Biochemist: The target is a putative phage-related protein from bacteria, and the binder is a nanobody of 124 residues, numbered straight along the chain rather than by an antibody scheme. How does the starting design sit?
Target sequence: MKLITFHPKALAFIRDQSPTLKREIGEALRDLQKGISIGLPLSRPMPSVAAGAFELRVRSATTTARVFYFIKLADTILVFHGFQKKTQKTPAHKLALGQRRLQEMVDGIG
Starting nanobody: EVQLVESGGGLVQPGGSLRLSCAASGRIPSVNGMGWYRQAPGKGRELVAGIFTKFDTIGYADSVKGRFTISRDNAKNTLYLQMNSLRPEDTAVYYCAFWSILRLSGKYDVYDYWGQGTLVTVSS

Computed backbone of the complex, before any changes:
Amino acid sequence: MKLITFHPKALAFIRDQSPTLKREIGEALRDLQKGISIGLPLSRPMPSVAAGAFELRVRSATTTARVFYFIKLADTILVFHGFQKKTQKTPAHKLALGQRRLQEMVDGIG
Amino acid sequence: EVQLVESGGGLVQPGGSLRLSCAASGRIPSVNGMGWYRQAPGKGRELVAGIFTKFDTIGYADSVKGRFTISRDNAKNTLYLQMNSLRPEDTAVYYCAFWSILRLSGKYDVYDYWGQGTLVTVSS
């Protein structure tokens, strides 16, 4: 079982999602905590953000929620970013914000 | 080099309490997290309780929630585990661990440090 930790902005995003999306995001994160692998199409690597970073892609009838998480720590999952995707390509500023939020979670570590 | 030394283990009756301590010494880096693991005979090592330092996130395994409390004293570089209402299934070697993330050239690498363990036996 893994410790799961949220960046405050990622948690706020998840809490703001519809009940269906919240349930599906929650189920995926619970599986990760149990050590269950999640692969395509639900999750994909995000090396442009960091080695060990991944993106959950959870669809509803009208939108797609994207949740970035990092798994490289001993038994810890960092959920560091989330946004709604309304276009096919993630804008560069969304990726840069994800990089900054991951850095904020790990900042002050030598 | 970081050295972690656990103490506080022993023999205790069911329903009893123990307090484990983990003293960190040597050249201690900044850490992202710290935690207690346990390994029962014939089983894998499992996370019992952990702290992620950035947001003081604390997590517990379901089997110990409400009975165990993790805490730390940053001034003494010491991690604690208060174990109450102990059960025979809590019998294990308990290990403390610290982990650090180093960001180098856009990569995040994890370094972990482990103690040698302290035995906890819960038996009638």
């Amino acid at each position: 079982m893994k410790l799961i930790t949220f960046h405050p902005k990622a948690l706020a995003f998840i809490r703001d999602q519809s009940p269906t999306l919240k349930r599906e995001i929650g189920e995926a994160l619970r599986d990760l905590q149990k050590g269950i692998s999640i692969g395509l199409p639900l999750s994909r690597p995000m090396p442009s953000v960091a080695a060990g970073a991944f993106e959950l892609r959870v669809r509803s009838a009208t939108t797609t929620a994207r949740v970035f998480y990092f798994i490289k720590l001993a038994d810890t999952i960092l959920v560091f970013h989330g946004f709604q995707k309304k276009t096919q390509k993630t804008p560069a500023h969304k990726l840069a914000l994800g990089q900054r939020r991951l850095q904020e979670m790990v900042d002050g570590i030598g | 080099e970081v050295q972690l030394v656990e103490s506080g283990g022993g023999l205790v009756q069911p329903g009893g309490s123990l307090r484990l301590s983990c003293a960190a010494s040597g050249r201690i880096p900044s850490v992202n997290g710290m935690g207690w693991y346990r390994q029962a005979p014939g089983k894998g090592r499992e996370l019992v309780a952990g702290i992620f330092t950035k947001f003081d996130t604390i997590g517990y395994a379901d089997s110990v929630k409400g009975r165990f409390t993790i805490s730390r004293d940053n001034a003494k570089n010491t991690l604690y585990l208060q174990m109450n209402s102990l059960r025979p299934e809590d019998t294990a070697v308990y290990y403390c661990a610290f982990w650090s993330i180093l960001r180098l050239s856009g990569k995040y690498d994890v370094y972990d440090y482990w103690g040698q363990g302290t035995l906890v036996t819960v038996s009638s």

Structural biologist: Structures and binding effects alike are computed here; nothing has been measured. In the starting model, the nanobody covers a nonpolar patch with a polar rim. From CDR2, F52 rests on the target's T5, L78 and M105, while F55 covers H7, P8 and M105. From CDR3, I101 sits against L73 and V106, and Y108 spreads over A50, F70, L102 and V106. Around them, binder R103 hydrogen-bonds to target Q103, D109 forms a salt bridge with K72, and Y37 hydrogen-bonds to D75.

Biochemist: Take I101 in CDR3 first. What does I101L do?

Structural biologist: Predicted binding is reduced. Isoleucine touches the target's L73 and V106, but the model gives leucine no settled placement, so its new contacts are unknown. Both side chains are nonpolar and similar in size, so the difference may lie in their branching. The starting design remains the running best.

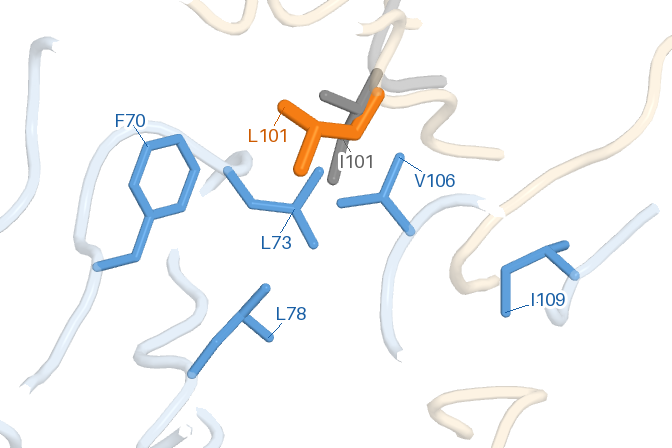
I101L in close-up, with the old side chain in gray, the new one in orange and target residues F70, L73, L78, V106 and I109 in blue. The close-ups each come from a single predicted structure, whose polar contacts are dashed; the text counts only contacts that most of the models share.

Biochemist: Next is Y108, also in CDR3. How does Y108V fare?

Structural biologist: This mutation is predicted to diminish binding greatly. Y108 lies across A50, F70, L102 and V106 on the target, and its backbone hydrogen-bonds to K72. Valine has no reliable modelled position. It is still nonpolar but much smaller and has no ring, so it probably can't cover the same surface. The running best doesn't change.

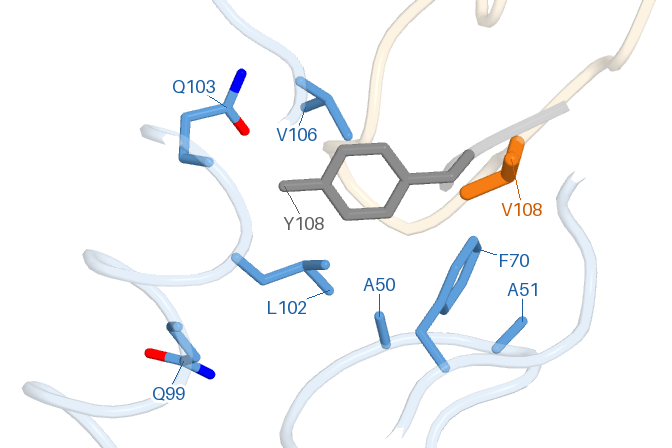
Y108V in close-up, with target residues A50, A51, F70, Q99, L102, Q103 and V106.

Biochemist: The next step makes two changes at once: F55S in CDR2 and R103S in CDR3. What happens?

Structural biologist: With F55S + R103S, the modelled interface deteriorates badly. F55 had covered the target's H7, P8 and M105, and binder R103 had hydrogen-bonded to target Q103. Neither serine is placed with confidence. Serine is small and polar, so a likely cost is the loss of phenylalanine's nonpolar surface and arginine's reach, but the pair can't tell us how much each mutation contributes. Both are dropped.

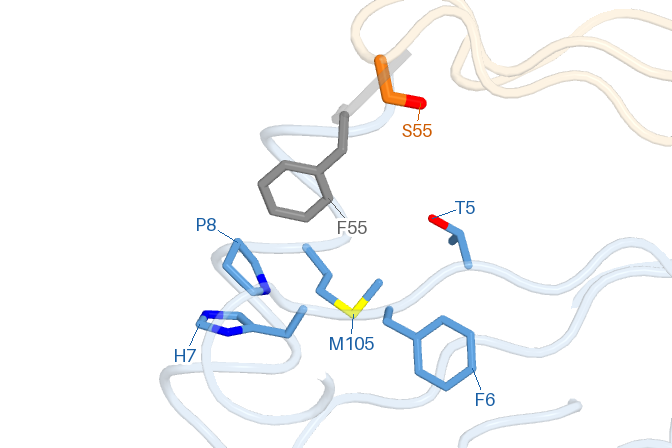
F55S in close-up, with target residues T5, F6, H7, P8 and M105.

Biochemist: F52 is the other CDR2 phenylalanine at the interface. What about F52N?

Structural biologist: Predicted binding is strongly reduced. F52 sits on T5, L78 and M105 of the target, while the asparagine can't be placed reliably. A polar amide is probably a poor replacement for an aromatic ring beside L78 and M105. The starting design is still the running best.

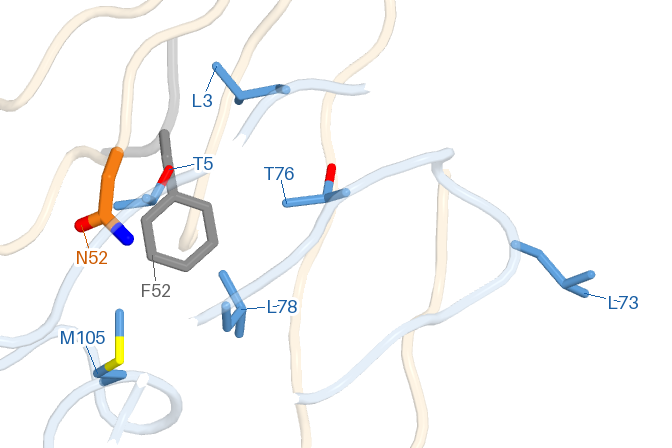
F52N in close-up, with target residues L3, T5, L73, T76, L78 and M105.

Biochemist: Now two neighbors in CDR3, G106N + K107V. Neither original residue has a steady contact with the target. What do the predictions say?

Structural biologist: The modelled interface improves. N106 now touches Q99 and hydrogen-bonds to Q103 on the target, where glycine had no side chain to offer. V107 makes no steady contact, just as K107 made none. Nearby, binder R103 also lies against target Q103 and gains a salt bridge with D107. The new polar contacts may account for the gain, but the mutations came together, so neither can be credited alone. Both carry forward, and this double mutant becomes the running best.

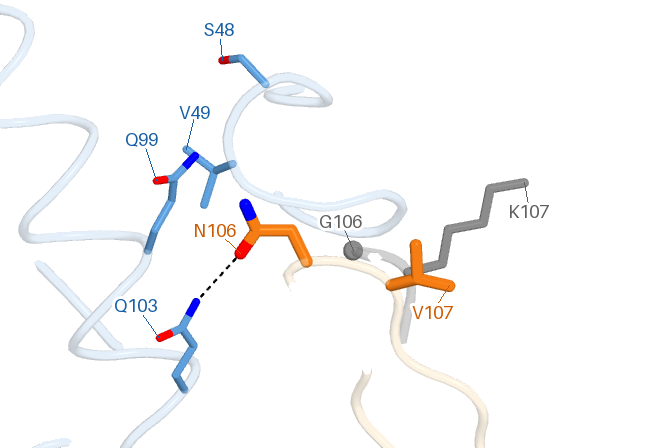
G106N + K107V in close-up, with target residues S48, V49, Q99 and Q103.

Biochemist: On that background, the next step pairs T53R in CDR2 with I101Q in CDR3. What is the result?

Structural biologist: T53R + I101Q is predicted to diminish binding greatly. T53 had rested on the target's G110, and I101 on L73 and V106. Neither replacement has a dependable position in the model. Glutamine is polar, so it may suit the nonpolar spot under I101 poorly, but the contribution of T53R can't be separated. The running best keeps T53 and I101.

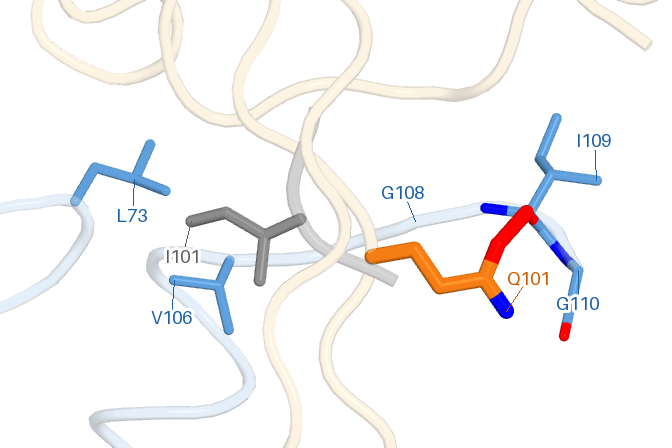
I101Q in close-up, with target residues L73, V106, G108, I109 and G110.

Biochemist: F52N comes up again, now with N106 and V107 in place. Does the new background matter?

Structural biologist: Not for the verdict: predicted binding again falls sharply. F52 still covers T5, L78 and M105 on the target, and N52 again lacks a trustworthy placement. The same inference holds, that a polar side chain gives up nonpolar contact the site seems to need. F52 stays in the running best.

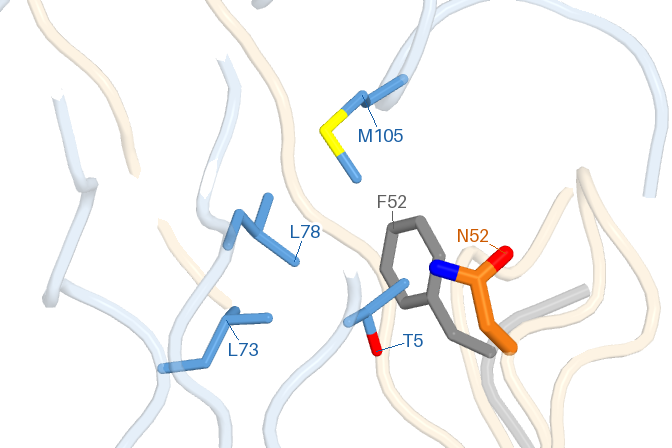
F52N in close-up, laid onto the earlier design's pose, with target residues T5, L73, L78 and M105.

Biochemist: Over to CDR1. N32 hydrogen-bonds to the backbone of target V106. What does N32H do?

Structural biologist: It is predicted to boost binding. H32 keeps that hydrogen bond and also lies against the side chains of V106 and I109. Its larger, aromatic ring probably adds the contact that asparagine couldn't. Other residues shift too: S30 hydrogen-bonds to the backbone of I109, and K54 hydrogen-bonds to the backbone of E104 and rests on I109, while F52 loses its contact with M105. H32 joins N106 and V107 in the running best.

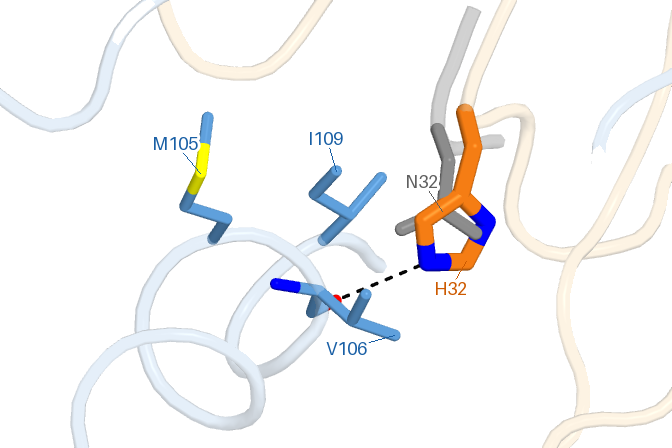
N32H in close-up, with target residues M105, V106 and I109.

Biochemist: I101L returns on this newer background. Where does it land?

Structural biologist: Predicted binding is much reduced. This time the leucine is placed, and it touches L73 and V106 as isoleucine does, plus F70. The losses are elsewhere: N106 gives up its contacts with Q99 and Q103 on the target, and Y108 loses a hydrogen bond to the backbone of Q103. Leucine may therefore fit locally at the expense of its CDR3 neighbors. I101 is retained.

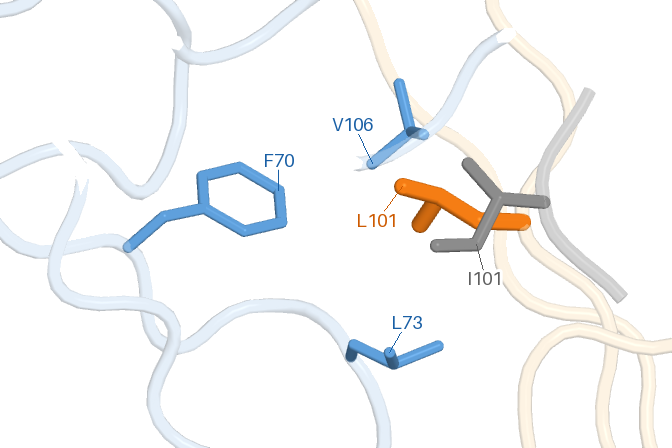
I101L in close-up on the newer background, with target residues F70, L73 and V106.

Biochemist: S100, next door, has no steady contact with the target. What about S100R?

Structural biologist: Predicted binding is improved. R100 now reaches I109 on the target and lies against it. Arginine is much longer than serine, and the nonpolar part of its chain could plausibly make that contact. No partner for its charge appears among the contacts. R100 is carried forward with H32, N106 and V107.

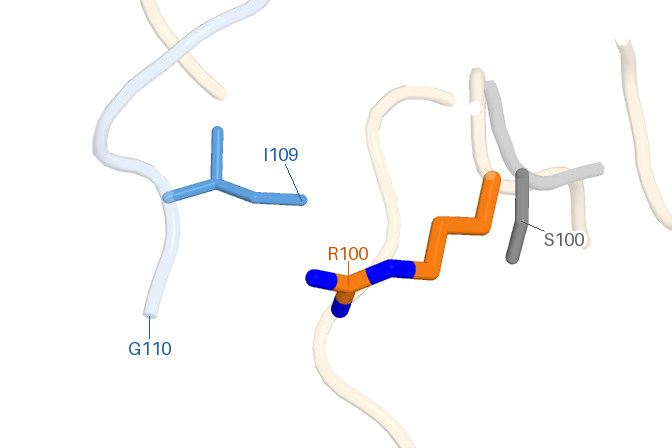
S100R in close-up, with target residues I109 and G110.

Biochemist: F52N is tried once more, with H32 and R100 now present. What changes?

Structural biologist: The modelled interface again deteriorates badly. By this stage F52 touches T5, T76 and L78 of the target rather than M105, yet asparagine still has no clear modelled position. Loss of nonpolar, aromatic surface remains the simplest inference, and it fits all three backgrounds. The running best keeps F52.

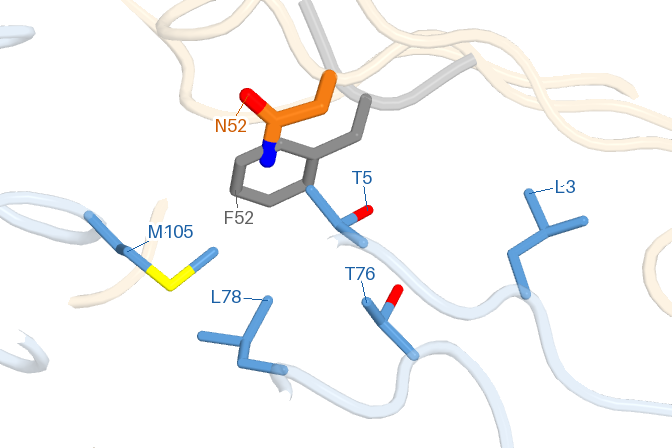
F52N in close-up on the background with R100, with target residues L3, T5, T76, L78 and M105.

Biochemist: Binder R103 now lies against target Q103 and forms a salt bridge with D107. What does R103Y do?

Structural biologist: It is predicted to diminish binding greatly. Y103 still touches target Q103 and even hydrogen-bonds to it, but the salt bridge with D107 is gone. N106 also loses its contacts with Q99 and Q103. Tyrosine is neutral, so it can't replace arginine's charge opposite the acidic D107, which is a likely part of the cost. R103 stays.

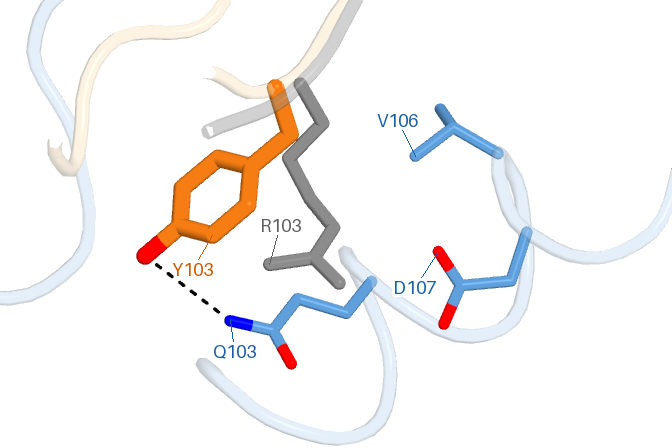
R103Y in close-up, with target residues Q103, V106 and D107.

Biochemist: Back to Y108, this time with a polar replacement. How does Y108Q compare?

Structural biologist: Predicted binding drops steeply. Y108 had covered A50, F70, L102 and V106 and hydrogen-bonded to the backbone of Q103. Q108 instead touches K72 and hydrogen-bonds to its backbone. Binder L104 picks up F70, L102 and V106, but that doesn't rescue the prediction. As with valine, the aromatic ring is missing, which probably leaves the nonpolar patch less well covered. Y108 remains in the running best.

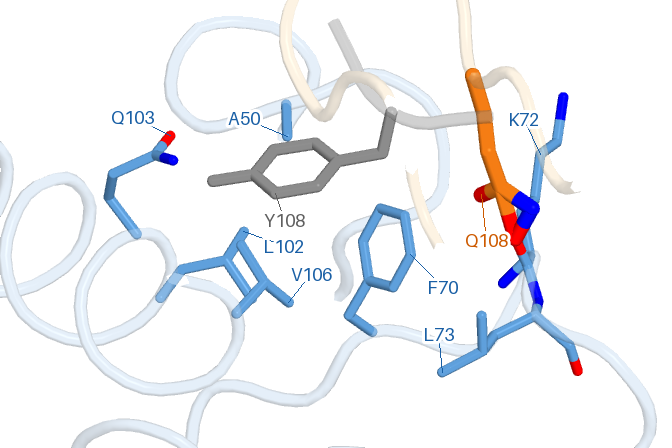
Y108Q in close-up, with target residues A50, F70, K72, L73, L102, Q103 and V106.

Biochemist: G50 in CDR2 has only a marginal contact with target L3. What follows from G50L?

Structural biologist: Predicted binding is reduced, though less severely than with Y108Q. L50 sits against L3 and D75 on the target, and W99 gains contacts with L73 and T76. Those are all gains, so the contacts don't explain the result. G50 is kept.

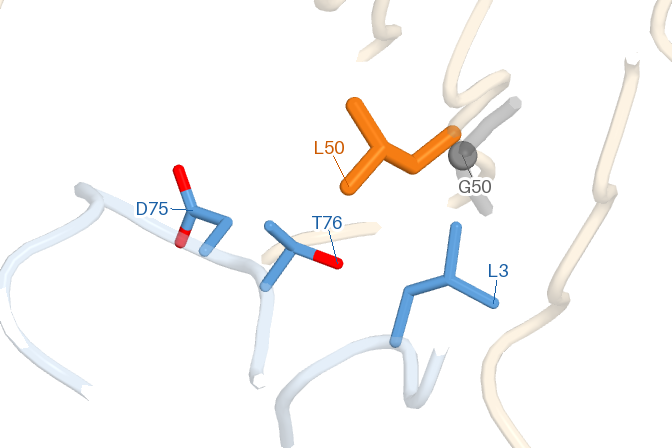
G50L in close-up, with target residues L3, D75 and T76.

Biochemist: W99 in CDR3 rests on the target's A74. What does W99H do?

Structural biologist: The modelled interface improves. H99 moves its contact from A74 to D75, and V110 adds one with K72. There are losses too: Y37 no longer hydrogen-bonds to D75, and T57 leaves T5. A smaller, more polar ring may suit the acidic D75 better than tryptophan does. H99 joins R100, H32, N106 and V107 in the running best.

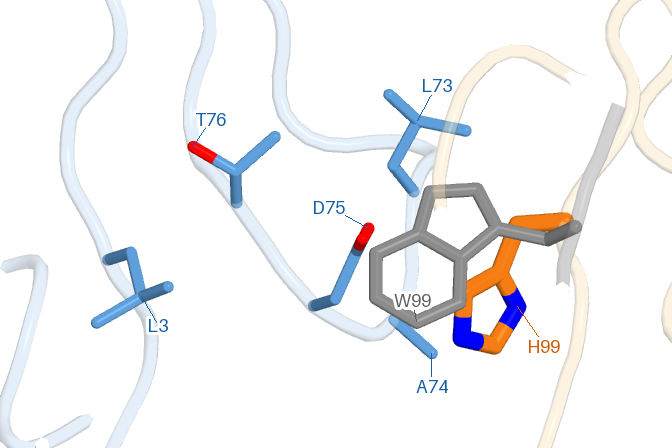
W99H in close-up, with target residues L3, L73, A74, D75 and T76.

Biochemist: I51 in CDR2 makes only slight contact with target D75. How does I51E turn out?

Structural biologist: Predicted binding is greatly reduced. E51 has just a slight contact with L3. T57 regains T5, but H32 loses both its hydrogen bond to the V106 backbone and its contact with the V106 side chain, and S30 leaves I109. A negative charge near the acidic D75 and nonpolar L3 is probably unwelcome. I51 stays.

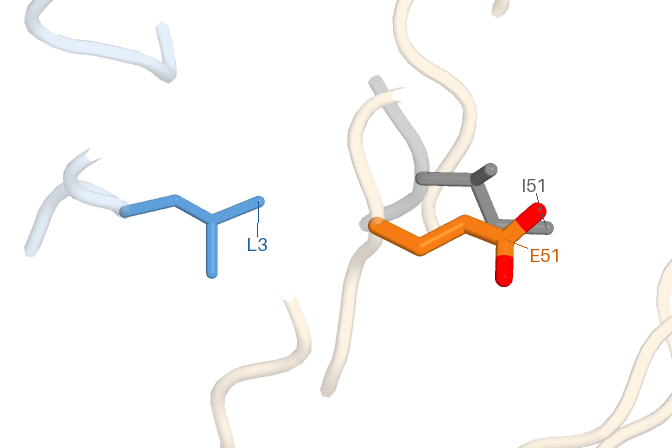
I51E in close-up, with target residue L3.

Biochemist: Which design stands as the overall best, and what holds it in place?

Structural biologist: It is the running best with five mutations: N32H, W99H, S100R, G106N and K107V. Its predicted binding is far better than the starting design's.
Final nanobody: EVQLVESGGGLVQPGGSLRLSCAASGRIPSVHGMGWYRQAPGKGRELVAGIFTKFDTIGYADSVKGRFTISRDNAKNTLYLQMNSLRPEDTAVYYCAFHRILRLSNVYDVYDYWGQGTLVTVSS
In its confidently modelled interface, F52 covers T5, T76 and L78, F55 covers T5, P8 and M105, and Y108 spans A50, F70, L102 and V106. I101 sits on L73 and V106, H32 on V106 and I109, and H99 on D75. Binder R103 keeps its salt bridge with D107, and K54 hydrogen-bonds to the backbone of E104 and D107.

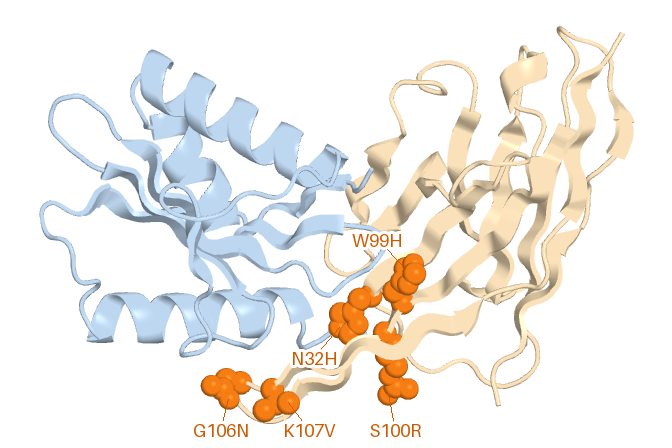
The whole final complex, with the target in pale blue, the binder in pale orange and the side chains that differ from the start as orange spheres.

Biochemist: So what does this target want from a binder?

Structural biologist: The predictions favor a nonpolar, largely aromatic core with polar contacts around it. Keep phenylalanine at 52, where asparagine fails on three backgrounds, and tyrosine at 108, where neither valine nor glutamine substitutes. Keep isoleucine at 101: leucine is worse both times, and glutamine fails in a pair. F55 looks useful, but it was only tested alongside R103S.

At the rim, position 103 favors a positive side chain facing D107. Histidine suits position 32, against V106 and I109, and position 99, beside D75. A long arginine at 100 helps reach I109. Asparagine at 106 makes plausible polar contacts with Q99 and Q103, though its benefit can't be separated from that of V107.

Avoid a negative charge at 51 and leucine at 50, even though the latter adds contacts. More contact alone doesn't guarantee a better prediction; a new side chain also has to leave its neighbors' contacts intact.